# Side-chain replacements in a nanobody against acetyl-CoA carboxylase

A glutamate stood out on the strands of this site, a charged residue beside a patch of valine and phenylalanine. The target was acetyl-CoA carboxylase from Lactobacillaceae, possibly a single domain of it, and the binder was a nanobody.

Target sequence: MNKDLDVIVSRISLLFKRISYTQYWIEVVNDKYDKSYNVFFCQQKKGSHLRSTPVHKIDEYKLEYLEEVITGFRKQSNLTIKYVGFTGEVWPNSQKKIQWEKNHLE

Starting binder: EVQLVESGGGLVQPGGSLRLSCAASGFTISDYYMSWVRQAPGKGLEWIGRISWDGTLNYNPSLQSLVTISRDNSKNTLYLQMNSLRAEDTATYYCARARYMHHQFDLWGQGTTVTVSS

The two are predicted to dock like this:
């Protein structure tokens, strides 16, 4: 389907190893300087430092496109997604504020 | 333990060249944005440039012709090559690590001092 989504899902599956006492989440960063959306896989074992691994750079710098990618990702993963650099922005299609939220948001 | 250690500073004559090194331990530099930043005596911080995790280079436009950033992933080391040095390039030079493009550095080295003088 979406090539950016396919890369993100594939690389996260290679990185995601269940380890006790470890939190996992995704960070999506709005890089206004390079005009890209950057995706990071983050993990933090209790008592340890945060580990952040870059996963993919989305060069299609359109919020409507990013919304499509994120929507597709949420269908395949329950990982928390945190957004950095999107303060005050709204998803074009859903009209929801872009902010960090879990898939179990009602 | 995560750490950045700069080296290669010293006294150099105007017009000279110098290569600075930044050795990283406890993390892999190619997973992060790595920047060089300098501070002249009595002045604020001046960003020199960065190499992104995907290898993309970005420079301060005012310094672009004078500096080259590179890295050697097998040595986990970041480099700054400086040419045609002037007295105004006298500063403490730091390497810094960031996860994000917004220049929020979460790890700094102690710095290495470069003095450009006759």
């Amino acid at each position: 389907m979406n090539k950016d989504l396919d890369v993100i899902v594939s690389r996260i599956s290679l990185l995601f190893k269940r380890i006790s006492y470890t939190q996992y989440w995704i960070e999506v960063v709005n890089d206004k300087y390079d005009k890209s959306y950057n995706v990071f896989f983050c993990q933090q074992k209790k008592g340890s430092h945060l580990r952040s691994t870059p996963v993919h750079k989305i060069d299609e710098y359109k919020l409507e496109y990013l919304e499509e990618v994120i929507t597709g990702f949420r269908k395949q993963s329950n990982l928390t997604i945190k957004y950095v650099g999107f303060t005050g922005e709204v998803w074009p299609n859903s009209q929801k504020k872009i902010q960090w939220e879990k898939n179990h948001l009602e | 333990e995560v750490q950045l250690v700069e080296s290669g500073g010293g006294l150099v004559q105007p017009g000279g060249s110098l290569r600075l090194s930044c050795a990283a331990s406890g993390f892999t530099i190619s997973d992060y944005y790595m920047s060089w930043v300098r501070q002249a005596p009595g002045k604020g911080l001046e960003w020199i440039g960065r190499i992104s995790w995907d290898g993309t280079l970005n420079y301060n436009p005012s310094l672009q012709s004078l500096v080259t950033i590179s890295r050697d992933n097998s040595k986990n080391t970041l480099y700054l090559q400086m040419n045609s040095l002037r007295a105004e390039d006298t500063a403490t030079y730091y390497c810094a690590r960031a996860r994000y493009m917004h220049h929020q550095f979460d790890l700094w080295g102690q710095g290495t001092t470069v003095t450009v003088s006759s």

All structures and binding changes were computed, not measured. Numbering runs sequentially along each chain, without an antibody scheme.

That glutamate, target E27, began with a salt bridge to R99 and a hydrogen bond to Y100, both in the binder's CDR3. In CDR2, W53 lay against target N38, F40, P54, H56 and K57, while binder R50 and D54 paired with target D34 and K57, respectively. In CDR1, D31 rested on target P54, and binder Y33 hydrogen-bonded to target N38. Below, residues belong to the binder unless marked as the target's.

1. With D31I/R50N, the binder was predicted to fall far short of the running best, the starting design. D31 had touched target P54 and R50 had paired with target D34. The candidate could not be placed reliably, so its contacts offered no explanation.

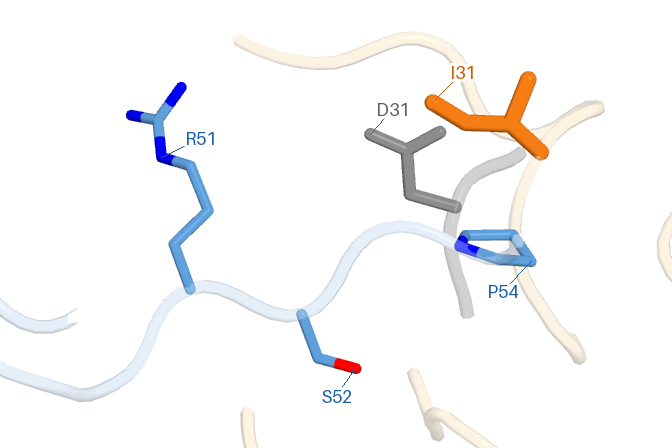
D31I near target R51, S52 and P54, with the old side chain gray, the new one orange and target residues blue. The close-ups each come from a single predicted structure, whose polar contacts are dashed; the discussion ignores those that don't recur across predictions.

2. The prediction for H102P/Q104H was a setback. Neither CDR3 residue had held a steady target contact, and the new pose was uncertain. Proline restricts the backbone and may have disturbed the loop.

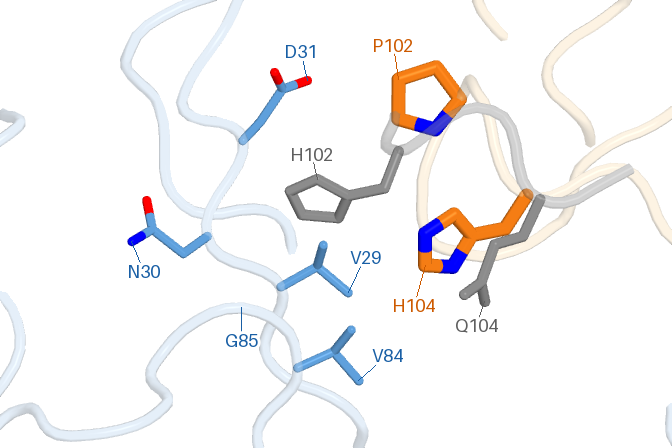
H102P/Q104H laid onto the earlier pose, near target V29, D31 and V84.

3. Introducing D31Y/Y32R into CDR1 left predicted affinity about unchanged. Tyrosine rested on target P54 as aspartate had, and arginine gave up only a glancing contact with target S52. Neither replacement was kept.

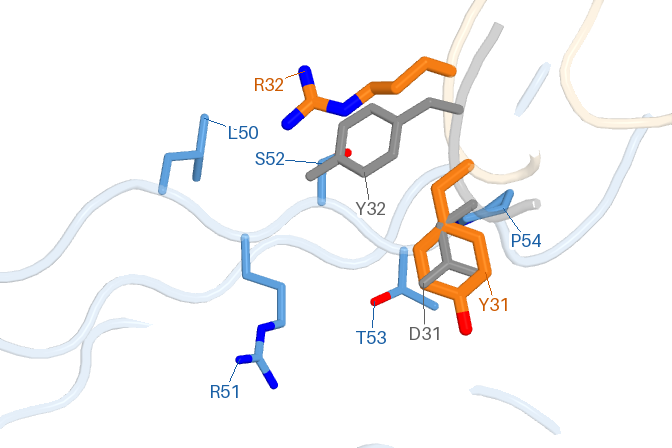
D31Y/Y32R beside the target stretch from L50 to P54.

4. Where T56N/Y100H was made, predicted affinity climbed sharply. Histidine kept the hydrogen bond to target E27 and the packing on target V29 and V84, and also reached target F40. Nearby, H102 gained a hydrogen bond to target D31. The smaller ring may have seated CDR3 better, while N56 in CDR2 only grazed target D34 and K57. Both replacements were carried forward.

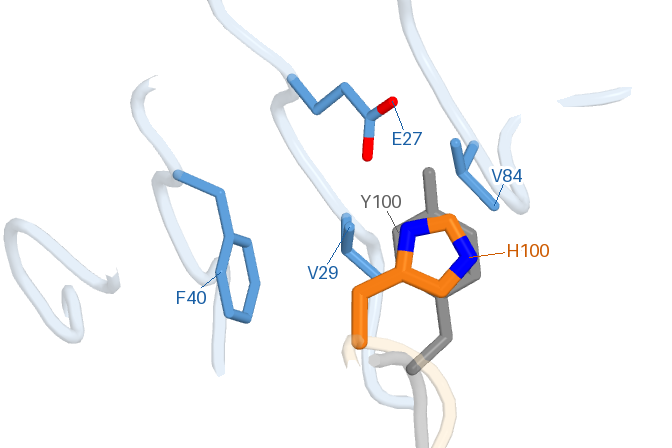
Y100H among target E27, V29, F40 and V84.

5. The computed verdict on D31V/R99W was a large loss. Valine still met target P54. Tryptophan lay along target L50, R51 and S52 but lacked arginine's salt bridge to target E27 and hydrogen bond to target S52, suggesting that bulk was a poor substitute for those polar contacts.

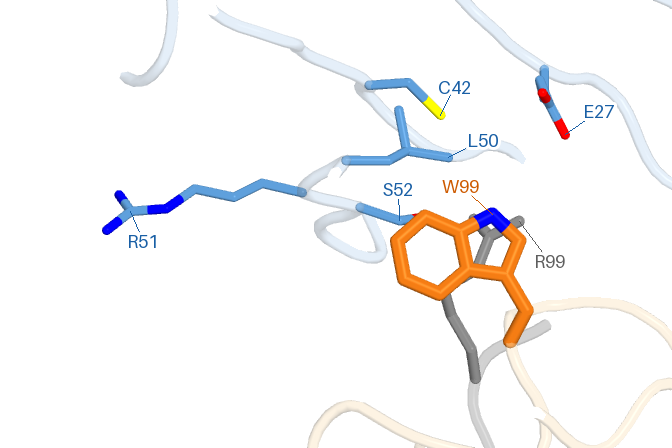
R99W near target E27, L50, R51 and S52.

6. When the binder took on D31G/N56S, its modelled engagement was impaired. Serine gained a hydrogen bond to target K57, but glycine scarcely reached target P54, and H102 lost its bond to target D31. Those losses, or a looser CDR1, may have outweighed the new bond.

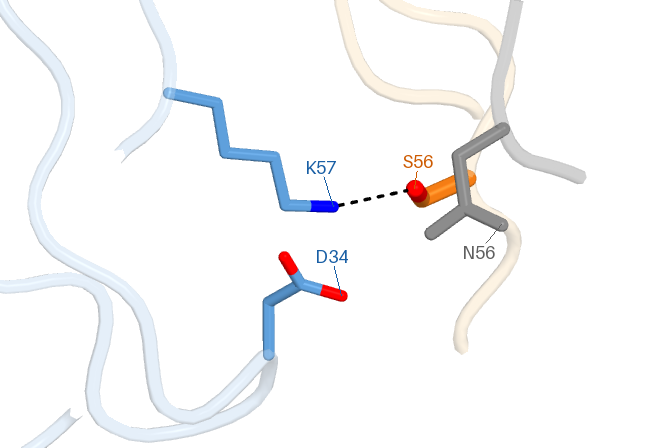
N56S near target D34 and K57.

7. Assessed with Y33L/H100Q, the binder was predicted to underperform the running best by a wide margin. Leucine, having no hydroxyl, lost the hydrogen bond to target N38. Glutamine still bonded to target E27 but no longer reached target V84. Either loss could have mattered.

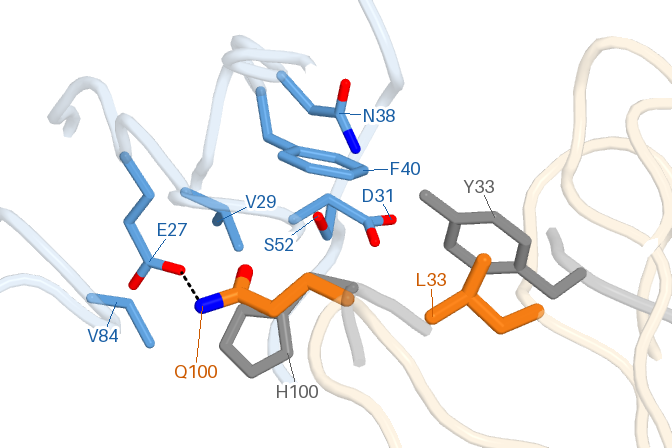
Y33L/H100Q with target E27, V29, N38, F40 and V84.

8. In summary, H100Y/Q104H was a large predicted setback. Position 104 made no steady contact in either form. Tyrosine kept the bond to target E27, but its ring missed target F40, and H102 let go of target D31. This reversal of candidate 4's contacts pointed toward position 100.

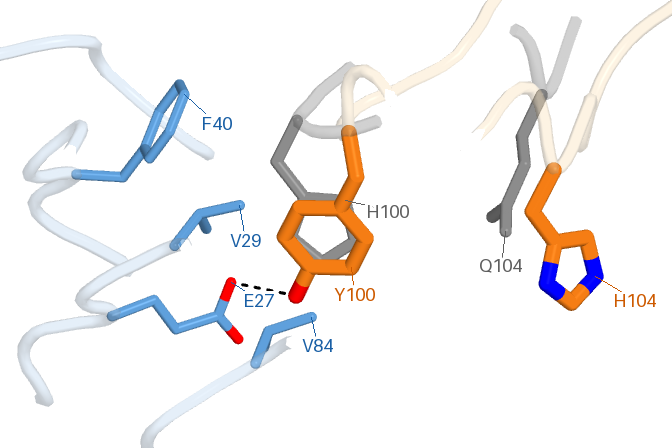
H100Y/Q104H with target E27, V29, F40 and V84.

9. Introducing W53F/D54W greatly decreased predicted affinity. Phenylalanine retained only target F40 and P54, while the new tryptophan took over contact with target N38, H56 and K57. Two rings thus covered the same residues, but without the salt bridge to target K57, apparently a poor exchange.

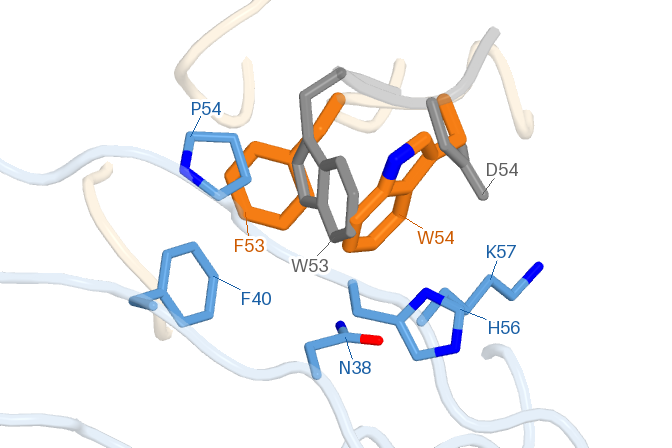
W53F/D54W against target N38, F40, P54, H56 and K57.

10. Where W53I/M101W was made, expected affinity fell steeply, and no dependable pose emerged. Isoleucine may have been too small to replace W53's broad face, or tryptophan too large for the spot where M101 in CDR3 had met target V84.

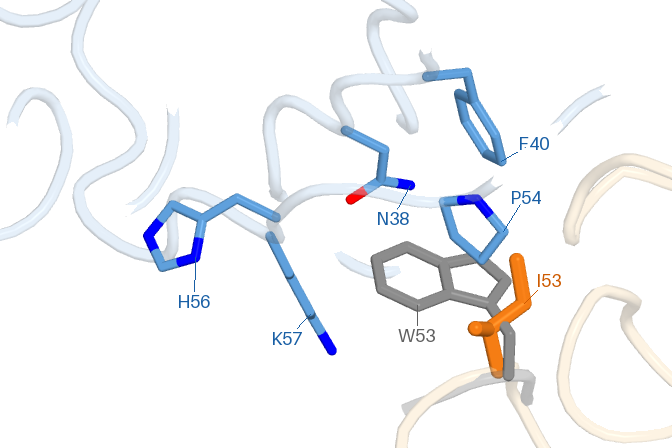
W53I laid onto the earlier pose, near target N38, F40, P54, H56 and K57.

11. H100Y/L107Y was scored as a large predicted loss. Y107, at the end of CDR3, merely brushed target H49. Tyrosine at 100 again missed target F40, and the bond from H102 to target D31 again disappeared. New packing by N58 and M101 evidently did not compensate.

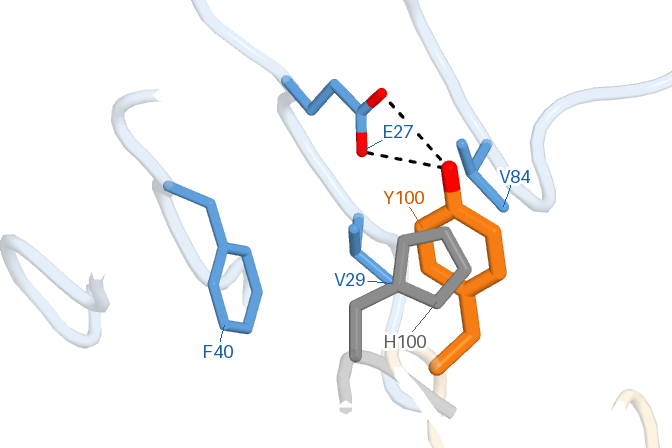
H100Y beside target E27, V29, F40 and V84.

12. Once the binder took on D31Q/H102I, its predicted engagement was severely impaired. Glutamine preserved contact with target P54, and isoleucine still leaned on target Y33. Isoleucine could not supply histidine's hydrogen bond to target D31, however, which was a plausible cause.

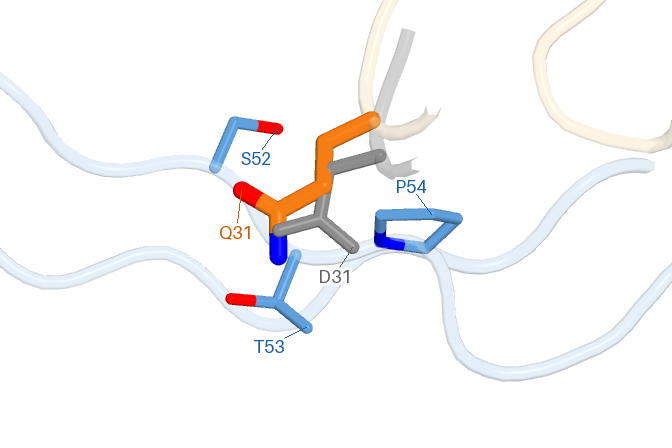
D31Q beside target S52, T53 and P54.

13. The candidate carrying R50H/R99Y was predicted to perform far below the running best. The arginines had formed salt bridges with target D34 and E27, respectively. No trustworthy pose showed what replaced them, although the result echoed candidate 5, which also lacked R99.

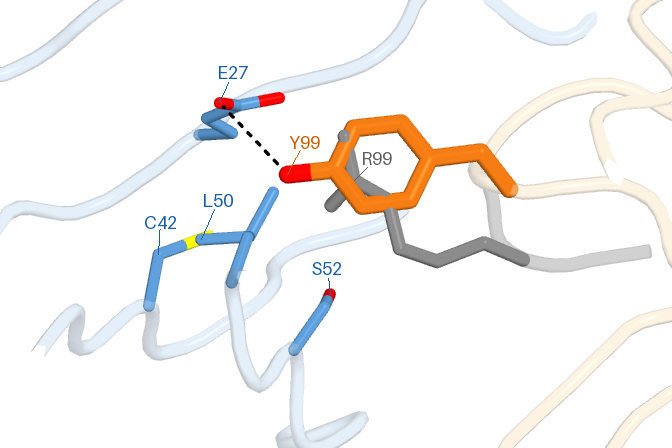
R99Y near target E27, C42, L50 and S52.

14. For N56T/N58R, the prediction was an improvement. Threonine only skimmed target K57, whereas arginine turned a faint CDR2 contact with target D34 into a salt bridge. Its long, positive side chain probably suited that acidic loop residue. Both replacements entered the running best.

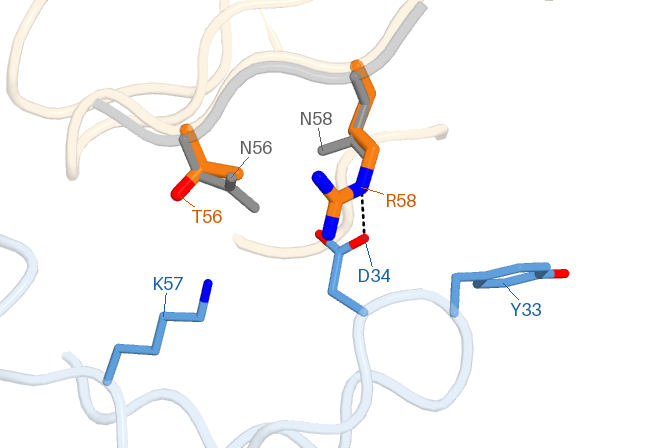
N56T/N58R near target Y33, D34 and K57.

15. Introducing D31N/H100Y sharply lowered computed affinity. Asparagine stayed on target P54, but tyrosine once more lacked contact with target F40. R99 also lost its hydrogen bond to target S52, and M101 left target V84, suggesting that the larger ring unsettled its neighbors.

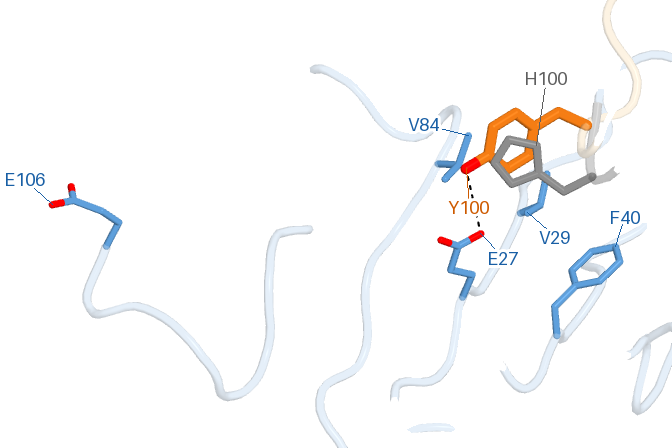
H100Y with target E27, V29, F40, V84 and E106.

16. Where R50E/T56N was made, predicted affinity rose. Glutamate surrendered the salt bridge to target D34 and found no steady partner, while position 56 still just grazed target K57. The contacts did not explain the gain, though R58's pairing with target D34 may have made R50 dispensable. Both replacements were kept.

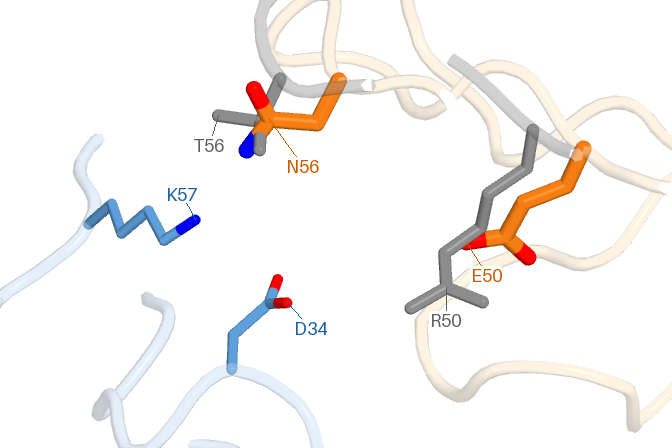
R50E/T56N near target D34 and K57.

17. The computed verdict on H100Y/H102P was a heavy loss. Tyrosine added a backbone hydrogen bond to target N38, but both it and W53 lacked contact with target F40. Proline stayed against target Y33 without histidine's bond to target D31. Both replacements may have contributed.

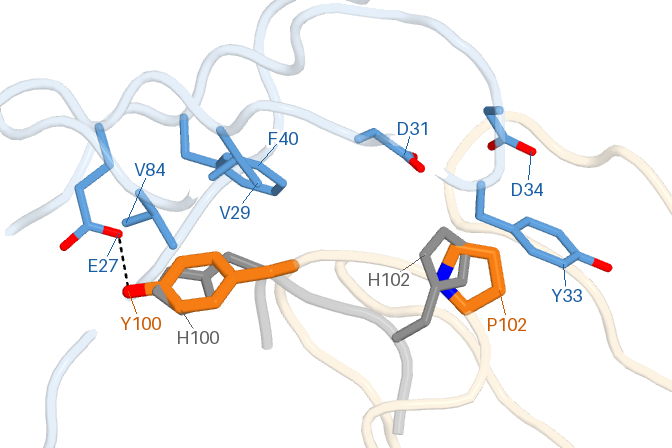
H100Y/H102P with target E27, V29, D31, Y33, F40 and V84.

18. With S52H/H100Y in place, engagement was expected to be much weaker. H52 in CDR2 came only lightly against target D34. Position 100 again lost target F40, and H102 its bond to target D31. Tyrosine was never tested alone, but its poor showing with varied partners made it the likely cause.

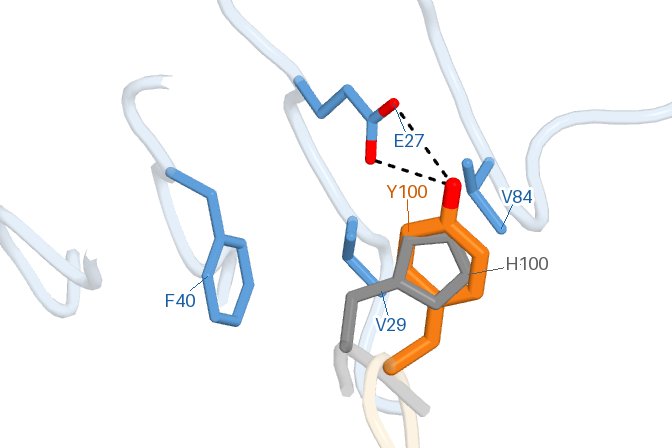
H100Y among target E27, V29, F40 and V84.

The best design overall was candidate 16, which differed from the start by R50E/T56N/N58R/Y100H. It was predicted to bind far better than the start, and its interface was modelled with confidence.

Final binder: EVQLVESGGGLVQPGGSLRLSCAASGFTISDYYMSWVRQAPGKGLEWIGEISWDGNLRYNPSLQSLVTISRDNSKNTLYLQMNSLRAEDTATYYCARARHMHHQFDLWGQGTTVTVSS

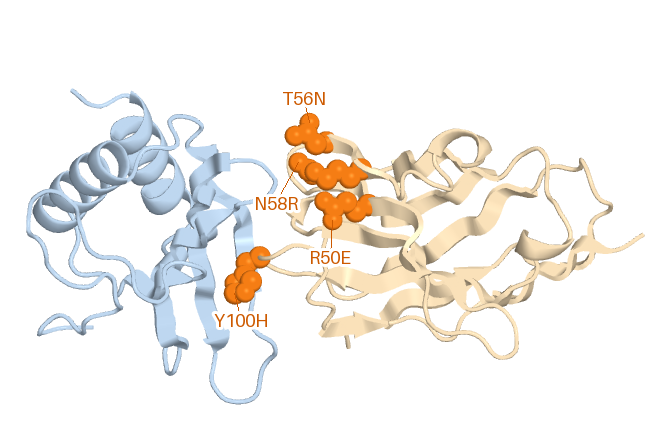
The final complex, with the target pale blue, the binder pale orange and side chains that differ from the start as orange spheres.

In CDR3, the predictions favored a positive side chain at 99 to pair with target E27, and a compact polar ring at 100 to bond with that glutamate while lying on target V29, F40 and V84. Histidine also suited 102, where it reached target D31 and Y33. In CDR2, they favored a broad tryptophan at 53, an acid at 54 facing target K57, and arginine at 58 facing target D34. With R58 present, position 50 did not need a positive charge. In CDR1, they favored keeping tyrosine at 33 for its bond to target N38, while varied side chains at 31 could touch target P54.

The predictions argued against tyrosine or glutamine at 100, aromatics at 99, smaller residues at 53, and proline or isoleucine at 102. Because every replacement came paired with another, each of these preferences remained an inference.